# Designing a nanobody against a bacterial RidA family protein

Target, a bacterial RidA family protein: MSQAVRIGRQVYLSGQVALDERGEKVGPGDAEAQVRQIFRNIERLLEQAGAGLEDVALLTCYLTDAAHFPAYSAVKKEIFPGEAPAGTTVIVAGLLDPHFLLEVEVVASLD

Starting nanobody, numbered sequentially: QVQLQESGGGLVQAGGSLRLSCAASGSTSIIKESGWYRQAPGKQRELLASIDMFLRTNYADSVKDRFTISRDNAKNTVYLQINSLKPEDTAVYYCNSITKRARQPEEDYWGQGTQVTVSS

Computed backbone of the complex, before any changes:
Amino acid sequence: MSQAVRIGRQVYLSGQVALDERGEKVGPGDAEAQVRQIFRNIERLLEQAGAGLEDVALLTCYLTDAAHFPAYSAVKKEIFPGEAPAGTTVIVAGLLDPHFLLEVEVVASLD
Amino acid sequence: QVQLQESGGGLVQAGGSLRLSCAASGSTSIIKESGWYRQAPGKQRELLASIDMFLRTNYADSVKDRFTISRDNAKNTVYLQINSLKPEDTAVYYCNSITKRARQPEEDYWGQGTQVTVSS
């Protein structure tokens, strides 16, 4: 499964979770650490596709618990200090591995 | 445009500490990385520490045990804690930020500098 797909000037990322560059799980029980790792993964994948965080159009965030939203919101505000991308945030019954407190899906546009 | 304003410099005795601040204003651009540099008279400006938007840090070997960079994104402010100061740390200290906007080149911004003077 591809982590990133570019179609013309649009980039689609697979949902990102708190795995580092070595594939190791990050931040057990720590929503803030997980969000920061997720955005680091997003930035890396976007750069590989010729884009950057400045090109993000849509963020879809899947939380395992509403209690994790403040961490997601705070880190997102740090990364996007101006106008934030469009966004959807939902609470889900769970992610495939219970270690992960959230998952984030991205669409970016170079237009 | 981003404007950077340093503060927190001054005169301090050897062994002392200072906390330098760099407040950013004026832009909605993504700040990809911020750094602290210094320049003593007759020397080249040198990078001391940097911090990116994911809080990854990098330090020059000469200062890695004594200096700590941090950032408060709610205040758009980057800090440099400088401990165990020596007379050779005397210099003008500058902050720098690298910003990015969609479909535009990266831009470098520099503060005016703040003097740190370490006496014995």
């Amino acid at each position: 499964m591809s982590q990133a797909v570019r179609i013309g000037r649009q980039v689609y990322l697979s949902g990102q979770v708190a795995l580092d560059e070595r594939g190791e799980k990050v931040g057990p029980g720590d929503a803030e650490a997980q969000v920061r790792q997720i955005f680091r993964n997003i930035e890396r994948l976007l750069e590989q596709a010729g884009a950057g965080l400045e090109d993000v159009a849509l963020l879809t965030c899947y939380l395992t618990d509403a209690a994790h939203f403040p961490a997601y919101s705070a880190v997102k505000k740090e990364i996007f200090p101006g106008e934030a991308p469009a966004g959807t945030t939902v609470i889900v019954a769970g992610l495939l591995d219970p270690h992960f407190l959230l998952e984030v899906e991205v669409v970016a546009s170079l237009d | 445009q981003v404007q950077l304003q340093e503060s927190g410099g001054g005169l301090v005795q050897a062994g002392g500490s200072l906390r330098l601040s760099c407040a950013a204003s004026g832009s909605t651009s993504i700040i990809k990385e911020s750094g602290w540099y210094r320049q003593a008279p007759g020397k080249q400006r040198e990078l001391l520490a940097s911090i990116d938007m994911f809080l990854r840090t990098n330090y020059a070997d000469s200062v890695k045990d004594r200096f700590t960079i941090s950032r408060d994104n709610a205040k758009n402010t980057v800090y440099l804690q400088i401990n165990s100061l020596k007379p050779e740390d005397t210099a003008v200290y500058y902050c720098n930020s690298i910003t990015k906007r969609a479909r535009q080149p990266e831009e470098d911004y520099w503060g005016q500098g703040t003097q740190v003077t370490v006496s014995s």

All structures and outcomes here come from computation, so they are plausible predictions that no experiment has checked.

## The CDR2 phenylalanine and CDR1

Binder F54, in CDR2, rests against target F39, R40, E43 and L53. What does F54L do?

The calculation disfavors it, and the starting design remains the baseline, the best design so far. The variant has no reliable pose. Leucine is still hydrophobic, but probably cannot cover this helical surface as the broad ring does.

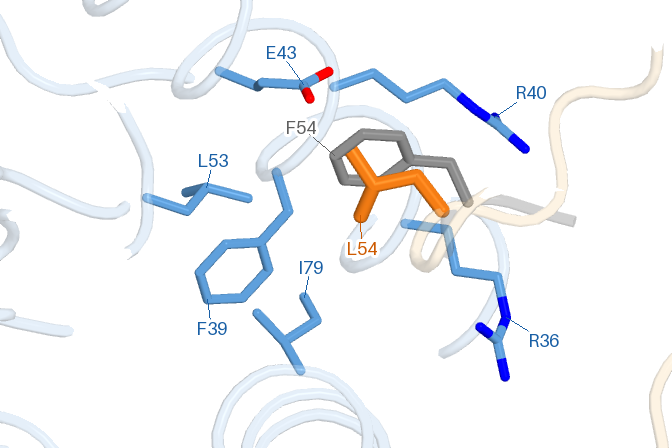
F54L near target R36, F39, R40, E43, L53 and I79, with the old side chain gray, the new orange and the target's residues blue. In every panel, a dashed line is a polar contact in that particular model; only those that persist from model to model count as bonds in the text.

In CDR1, binder I30 touches target L53, E54 and F80. How does I30F fare?

It is favored and becomes the baseline. F30 touches only target E54, but the pose shifts. Binder D52 gains a salt bridge to target R40, binder F54 reaches target I79, and binder R56 hydrogen-bonds to target Q37. Binder K32 and K100 lose their salt bridges. The benefit may come from better seating of CDR2.

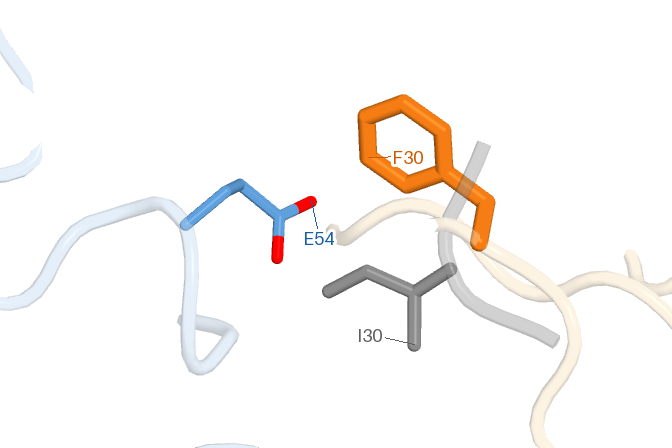
I30F beside target E54, with the old binder overlaid on the new pose.

## The arginines of CDR3 and CDR2

Binder R103, in CDR3, now hydrogen-bonds to the backbone of target G50 and forms a salt bridge with target D55. What follows from R103Y?

This step is strongly disfavored, and the model cannot place the binder with confidence. Tyrosine has no positive charge to offer the aspartate, which likely costs the loop an anchor.

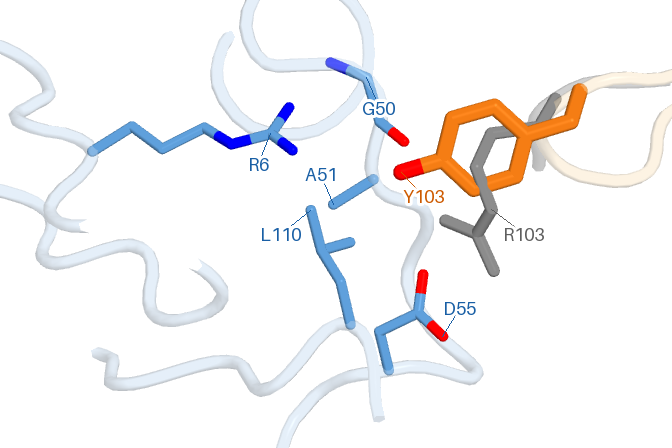
R103Y overlaid on the earlier pose, near target R6, G50, A51, D55 and L110.

In CDR2, D52 pairs with target R40, F54 contacts target F39, R40, E43 and I79, and R56 meets target Q37 and R40. How does D52N/F54E/R56P compare?

The calculation heavily disfavors it and finds no dependable pose. Losing a salt bridge, putting charge on a hydrophobic patch and constraining the backbone could each contribute; this step cannot separate them.

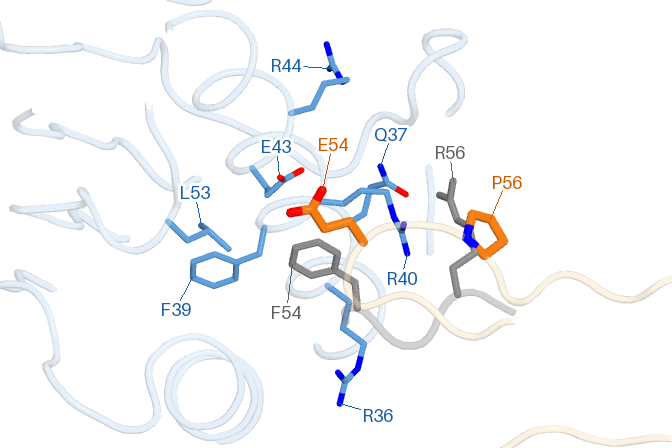
F54E and R56P overlaid on the earlier pose, near target R36, Q37, F39, R40, E43, R44 and L53.

Binder R56 hydrogen-bonds to target Q37 while lying against the similarly charged target R40. What happens with R56F?

The substitution is favored and joins I30F in the baseline. The ring lies against target R36, Q37 and R40, binder F54 regains target L53, and binder K32 recovers its salt bridge to target E47. Phenylalanine probably relieves charge repulsion while covering the hydrocarbon stems of those long side chains.

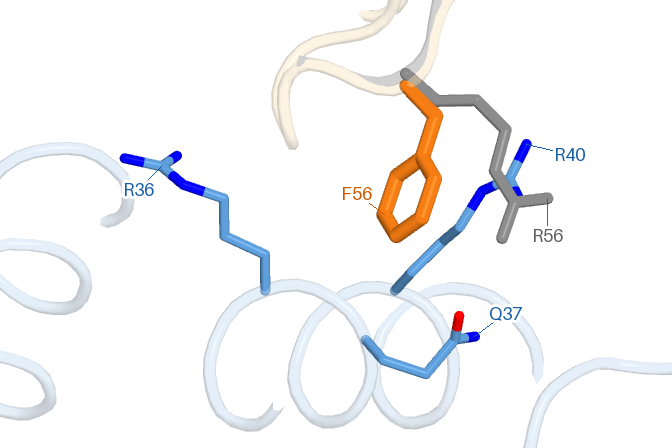
R56F with target R36, Q37 and R40.

## Around the CDR2 and CDR3 contacts

Binder L55, in CDR2, leans on target R36. What is the effect of L55P?

Proline is disfavored. It still touches target R36, to which binder F54 gains a backbone hydrogen bond, but framework N73 loses its hydrogen bond and packing with target E78. Binder E106 also nears the like-charged target E47. A stiffer loop may seat the surrounding residues less well.

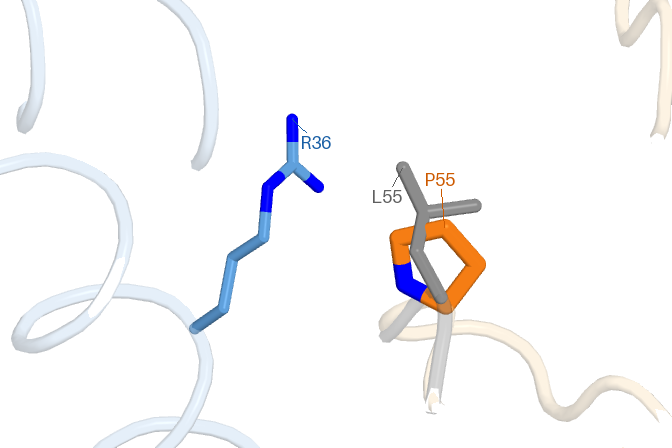
L55P with target R36.

Binder Q104, in CDR3, makes no lasting target contact. How does Q104E fare?

The calculation is indifferent, so the baseline keeps glutamine. Glutamate also finds no steady partner, which probably explains why its charge matters little.

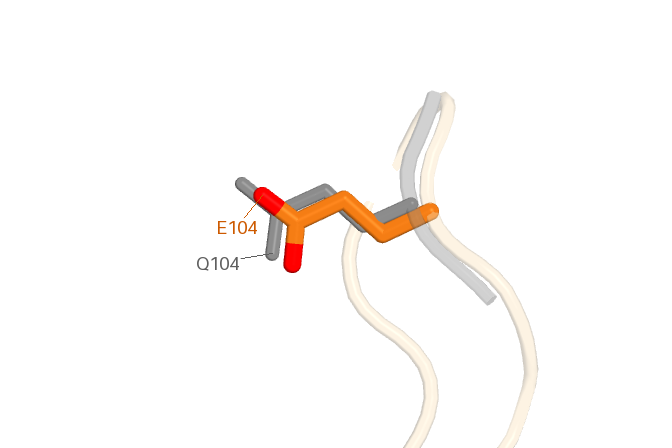
Q104E, with no target residue close enough to draw.

Binder D52 forms CDR2's salt bridge to target R40. What does D52E do?

This step is disfavored. The bridge survives, while binder N73 loses its packing against target E78. The extra methylene may nudge the binder out of position, suggesting that length matters as well as charge.

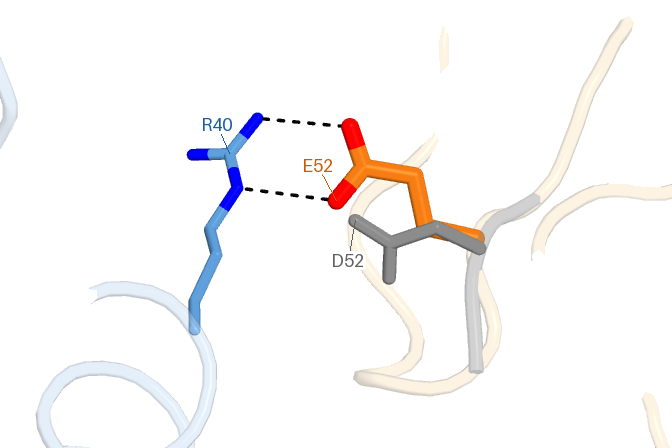
D52E with target R40.

Binder F56 lies across target R36, Q37 and R40. How does F56Y compare?

It is disfavored by a wide margin. Tyrosine keeps only the contact with target R40. Its added hydroxyl may be hard to accommodate, turning the ring away from the other partners.

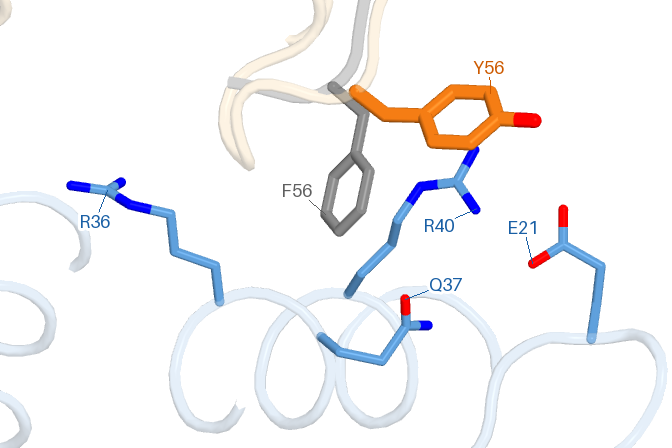
F56Y with target E21, R36, Q37 and R40.

Binder D52 pairs with target R40, binder M53 touches target L53, and binder F56 covers target R36, Q37 and R40. What comes of D52P/M53Q/F56A?

The combination is strongly disfavored, and no trustworthy pose emerges. It removes a charge, adds polarity and deletes a ring, so CDR2 plausibly loses several supports, though no single substitution can be blamed.

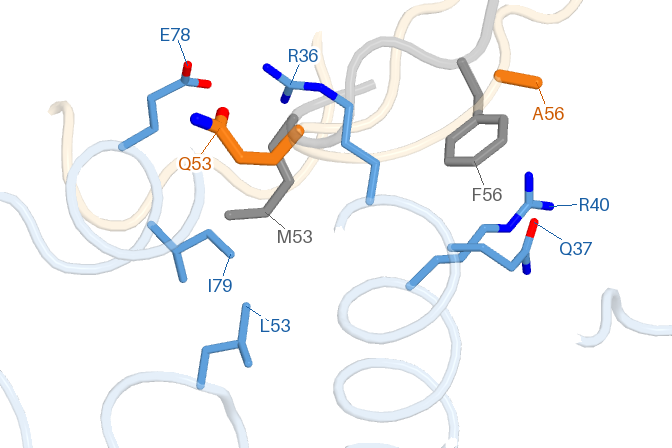
F56A and M53Q with target R36, Q37, R40, L53, E78 and I79.

## CDR1 and the CDR3 side

Binder S29, in CDR1, only grazes target P81. What happens with S29D?

It is neither favored nor disfavored, and serine stays. Aspartate makes the same marginal contact. Binder N73 loses packing with target E78 and binder E106 approaches target E47, so those shifts alone are weak explanations for the earlier losses.

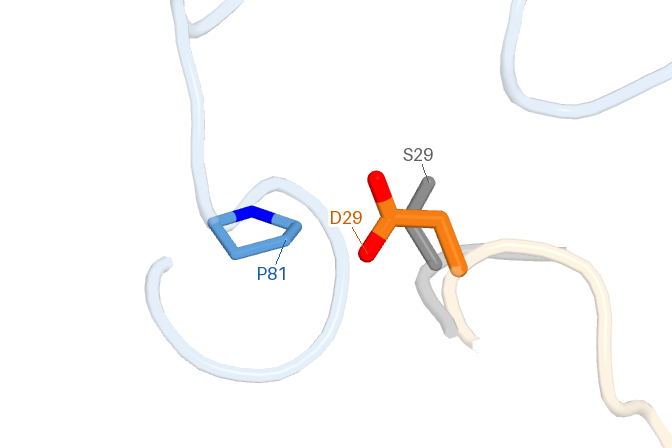
S29D with target P81.

Binder F30 rests on target E54, which binder R101 just brushes, while binder D52 pairs with target R40. How does F30Y/D52E/R101L fare?

The calculation sharply disfavors it. Y30 and L101 both contact target E54, and E52 keeps the salt bridge, so the contacts do not explain the result. D52E alone costs less, suggesting that one or both of the other substitutions add to the penalty.

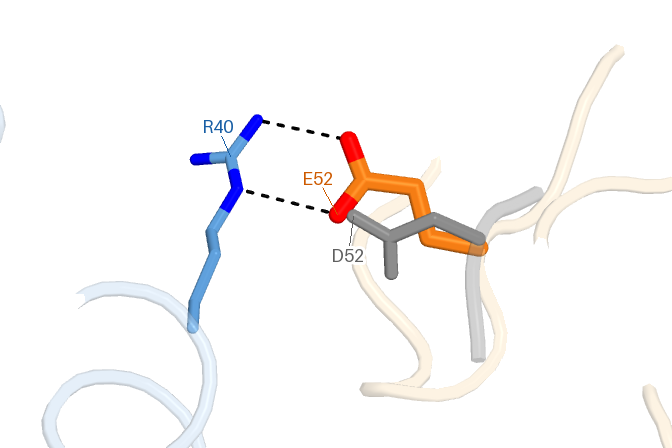
D52E, from the combined step, with target R40.

Binder R103 still holds the target's G50 backbone and D55. What does R103Y do with F56 in the baseline?

It is again strongly disfavored. This time tyrosine settles against target L110 and hydrogen-bonds to its backbone, while binder A102 moves its packing from target A51 to E54. These contacts apparently cannot make up for the arginine's.

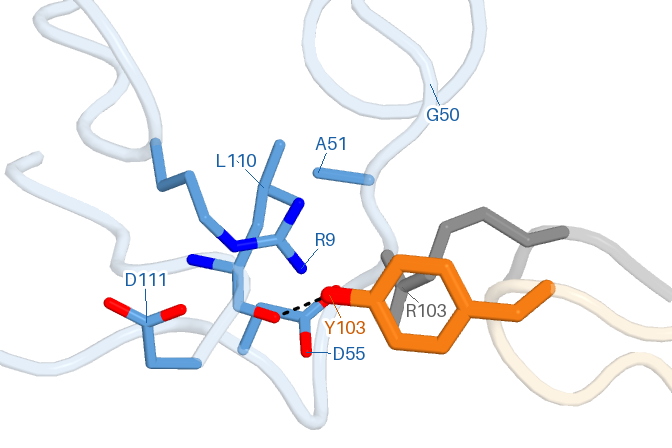
R103Y with target R9, G50, A51, D55, L110 and D111.

Binder S29 sits at the fringe of target P81. What is the effect of S29R?

The calculation shows no real preference, and the baseline stands. Arginine makes no sustained contact. With either charge tolerated, this position seems peripheral.

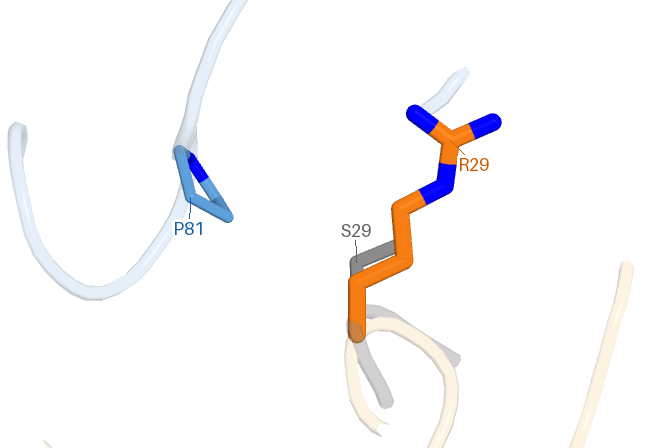
S29R with target P81.

Binder R103 engages target G50 and D55 through a hydrogen bond and a salt bridge. How does R103K compare?

Lysine is heavily disfavored. It loses both interactions and ends up near the positive target R9. Charge alone appears insufficient: arginine's branched guanidinium group can probably serve both partners at once.

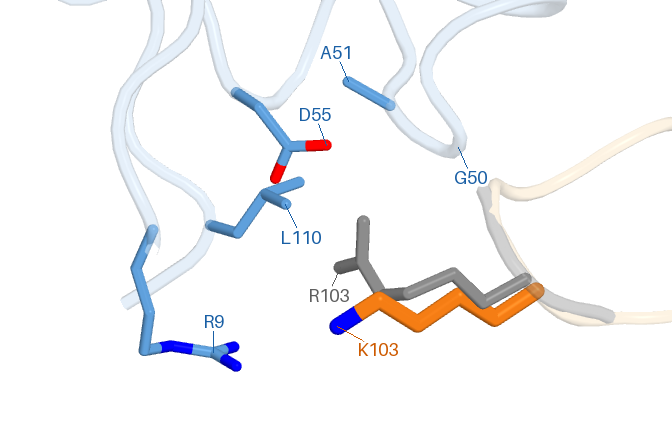
R103K with target R9, G50, A51, D55 and L110.

## CDR2 and the target's helices

Binder L55 touches target R36, while N58 in CDR2 and T99 in CDR3 have no steady partners. What follows from L55R/N58E/T99S?

The calculation favors this step, and all three substitutions enter the baseline. R55 stays against target R36 despite their like charges and adds a salt bridge to target E78. E58 and S99 still lack steady contacts, and binder K32 loses its bridge to target E47. The new bridge is a plausible contributor, but no variant isolates it.

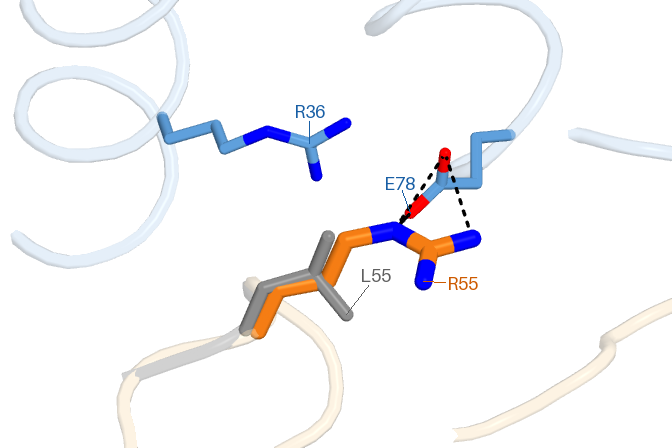
L55R with target R36 and E78.

Binder F54 contacts target F39, R40, E43, L53 and I79, binder F56 covers target R36, Q37 and R40, and binder R101 skims target E54. What does F54A/F56D/R101H do?

It is strongly disfavored, leaving the binder without a reliable placement. Losing both CDR2 rings is a likely cause, consistent with the single substitutions at those positions, although R101H may contribute.

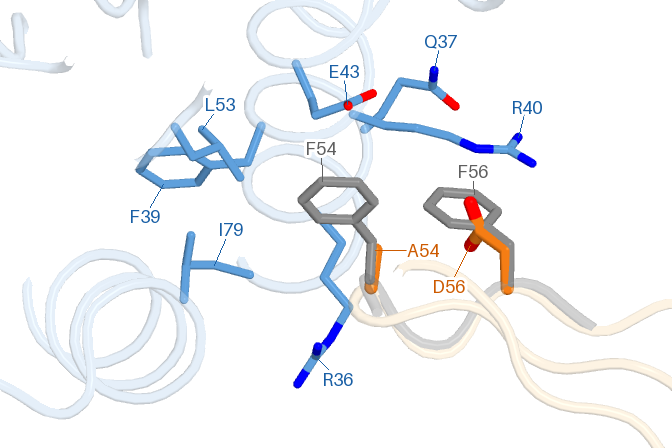
F54A and F56D overlaid on the earlier pose, near target R36, Q37, F39, R40, E43, L53 and I79.

## The whole interface

The best design carries I30F/L55R/R56F/N58E/T99S. The calculation greatly favors it over the start and models its interface with confidence.

Final nanobody: QVQLQESGGGLVQAGGSLRLSCAASGSTSFIKESGWYRQAPGKQRELLASIDMFRFTEYADSVKDRFTISRDNAKNTVYLQINSLKPEDTAVYYCNSISKRARQPEEDYWGQGTQVTVSS

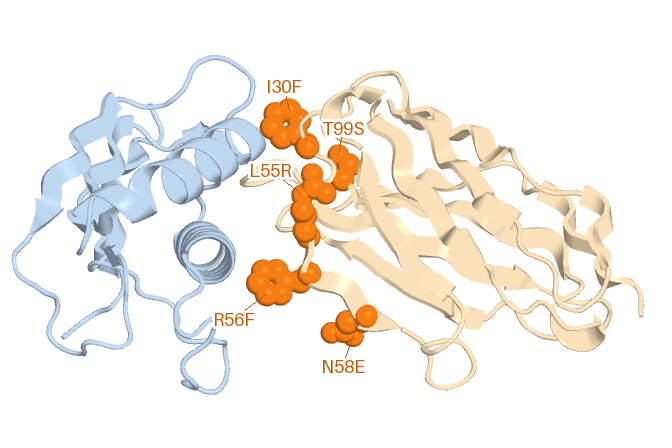
The final complex, with the target pale blue, the binder pale orange and side chains that differ from the start as orange spheres.

The predictions favor an interface built around CDR2. Binder position 54 suits phenylalanine, against target F39, R40, E43, L53 and I79, and position 56 suits another across target R36, Q37 and R40. Binder D52 supplies a short acid for target R40, and binder M53 adds hydrophobic contact with target L53 and I79. Binder R55 reaches target E78, though it is favored only as part of a combination.

Outside CDR2, the predictions favor phenylalanine at binder position 30, against target E54, and arginine at 103, joining the target's G50 backbone and D55. Charge changes at binder positions 29 and 104 make little difference.

For predicted binding, avoid proline at binder position 55 and wholesale removal of the CDR2 rings. Treat similar side chains with caution too: F54L, D52E, F56Y and R103K all look conservative, yet all are disfavored, the last two strongly.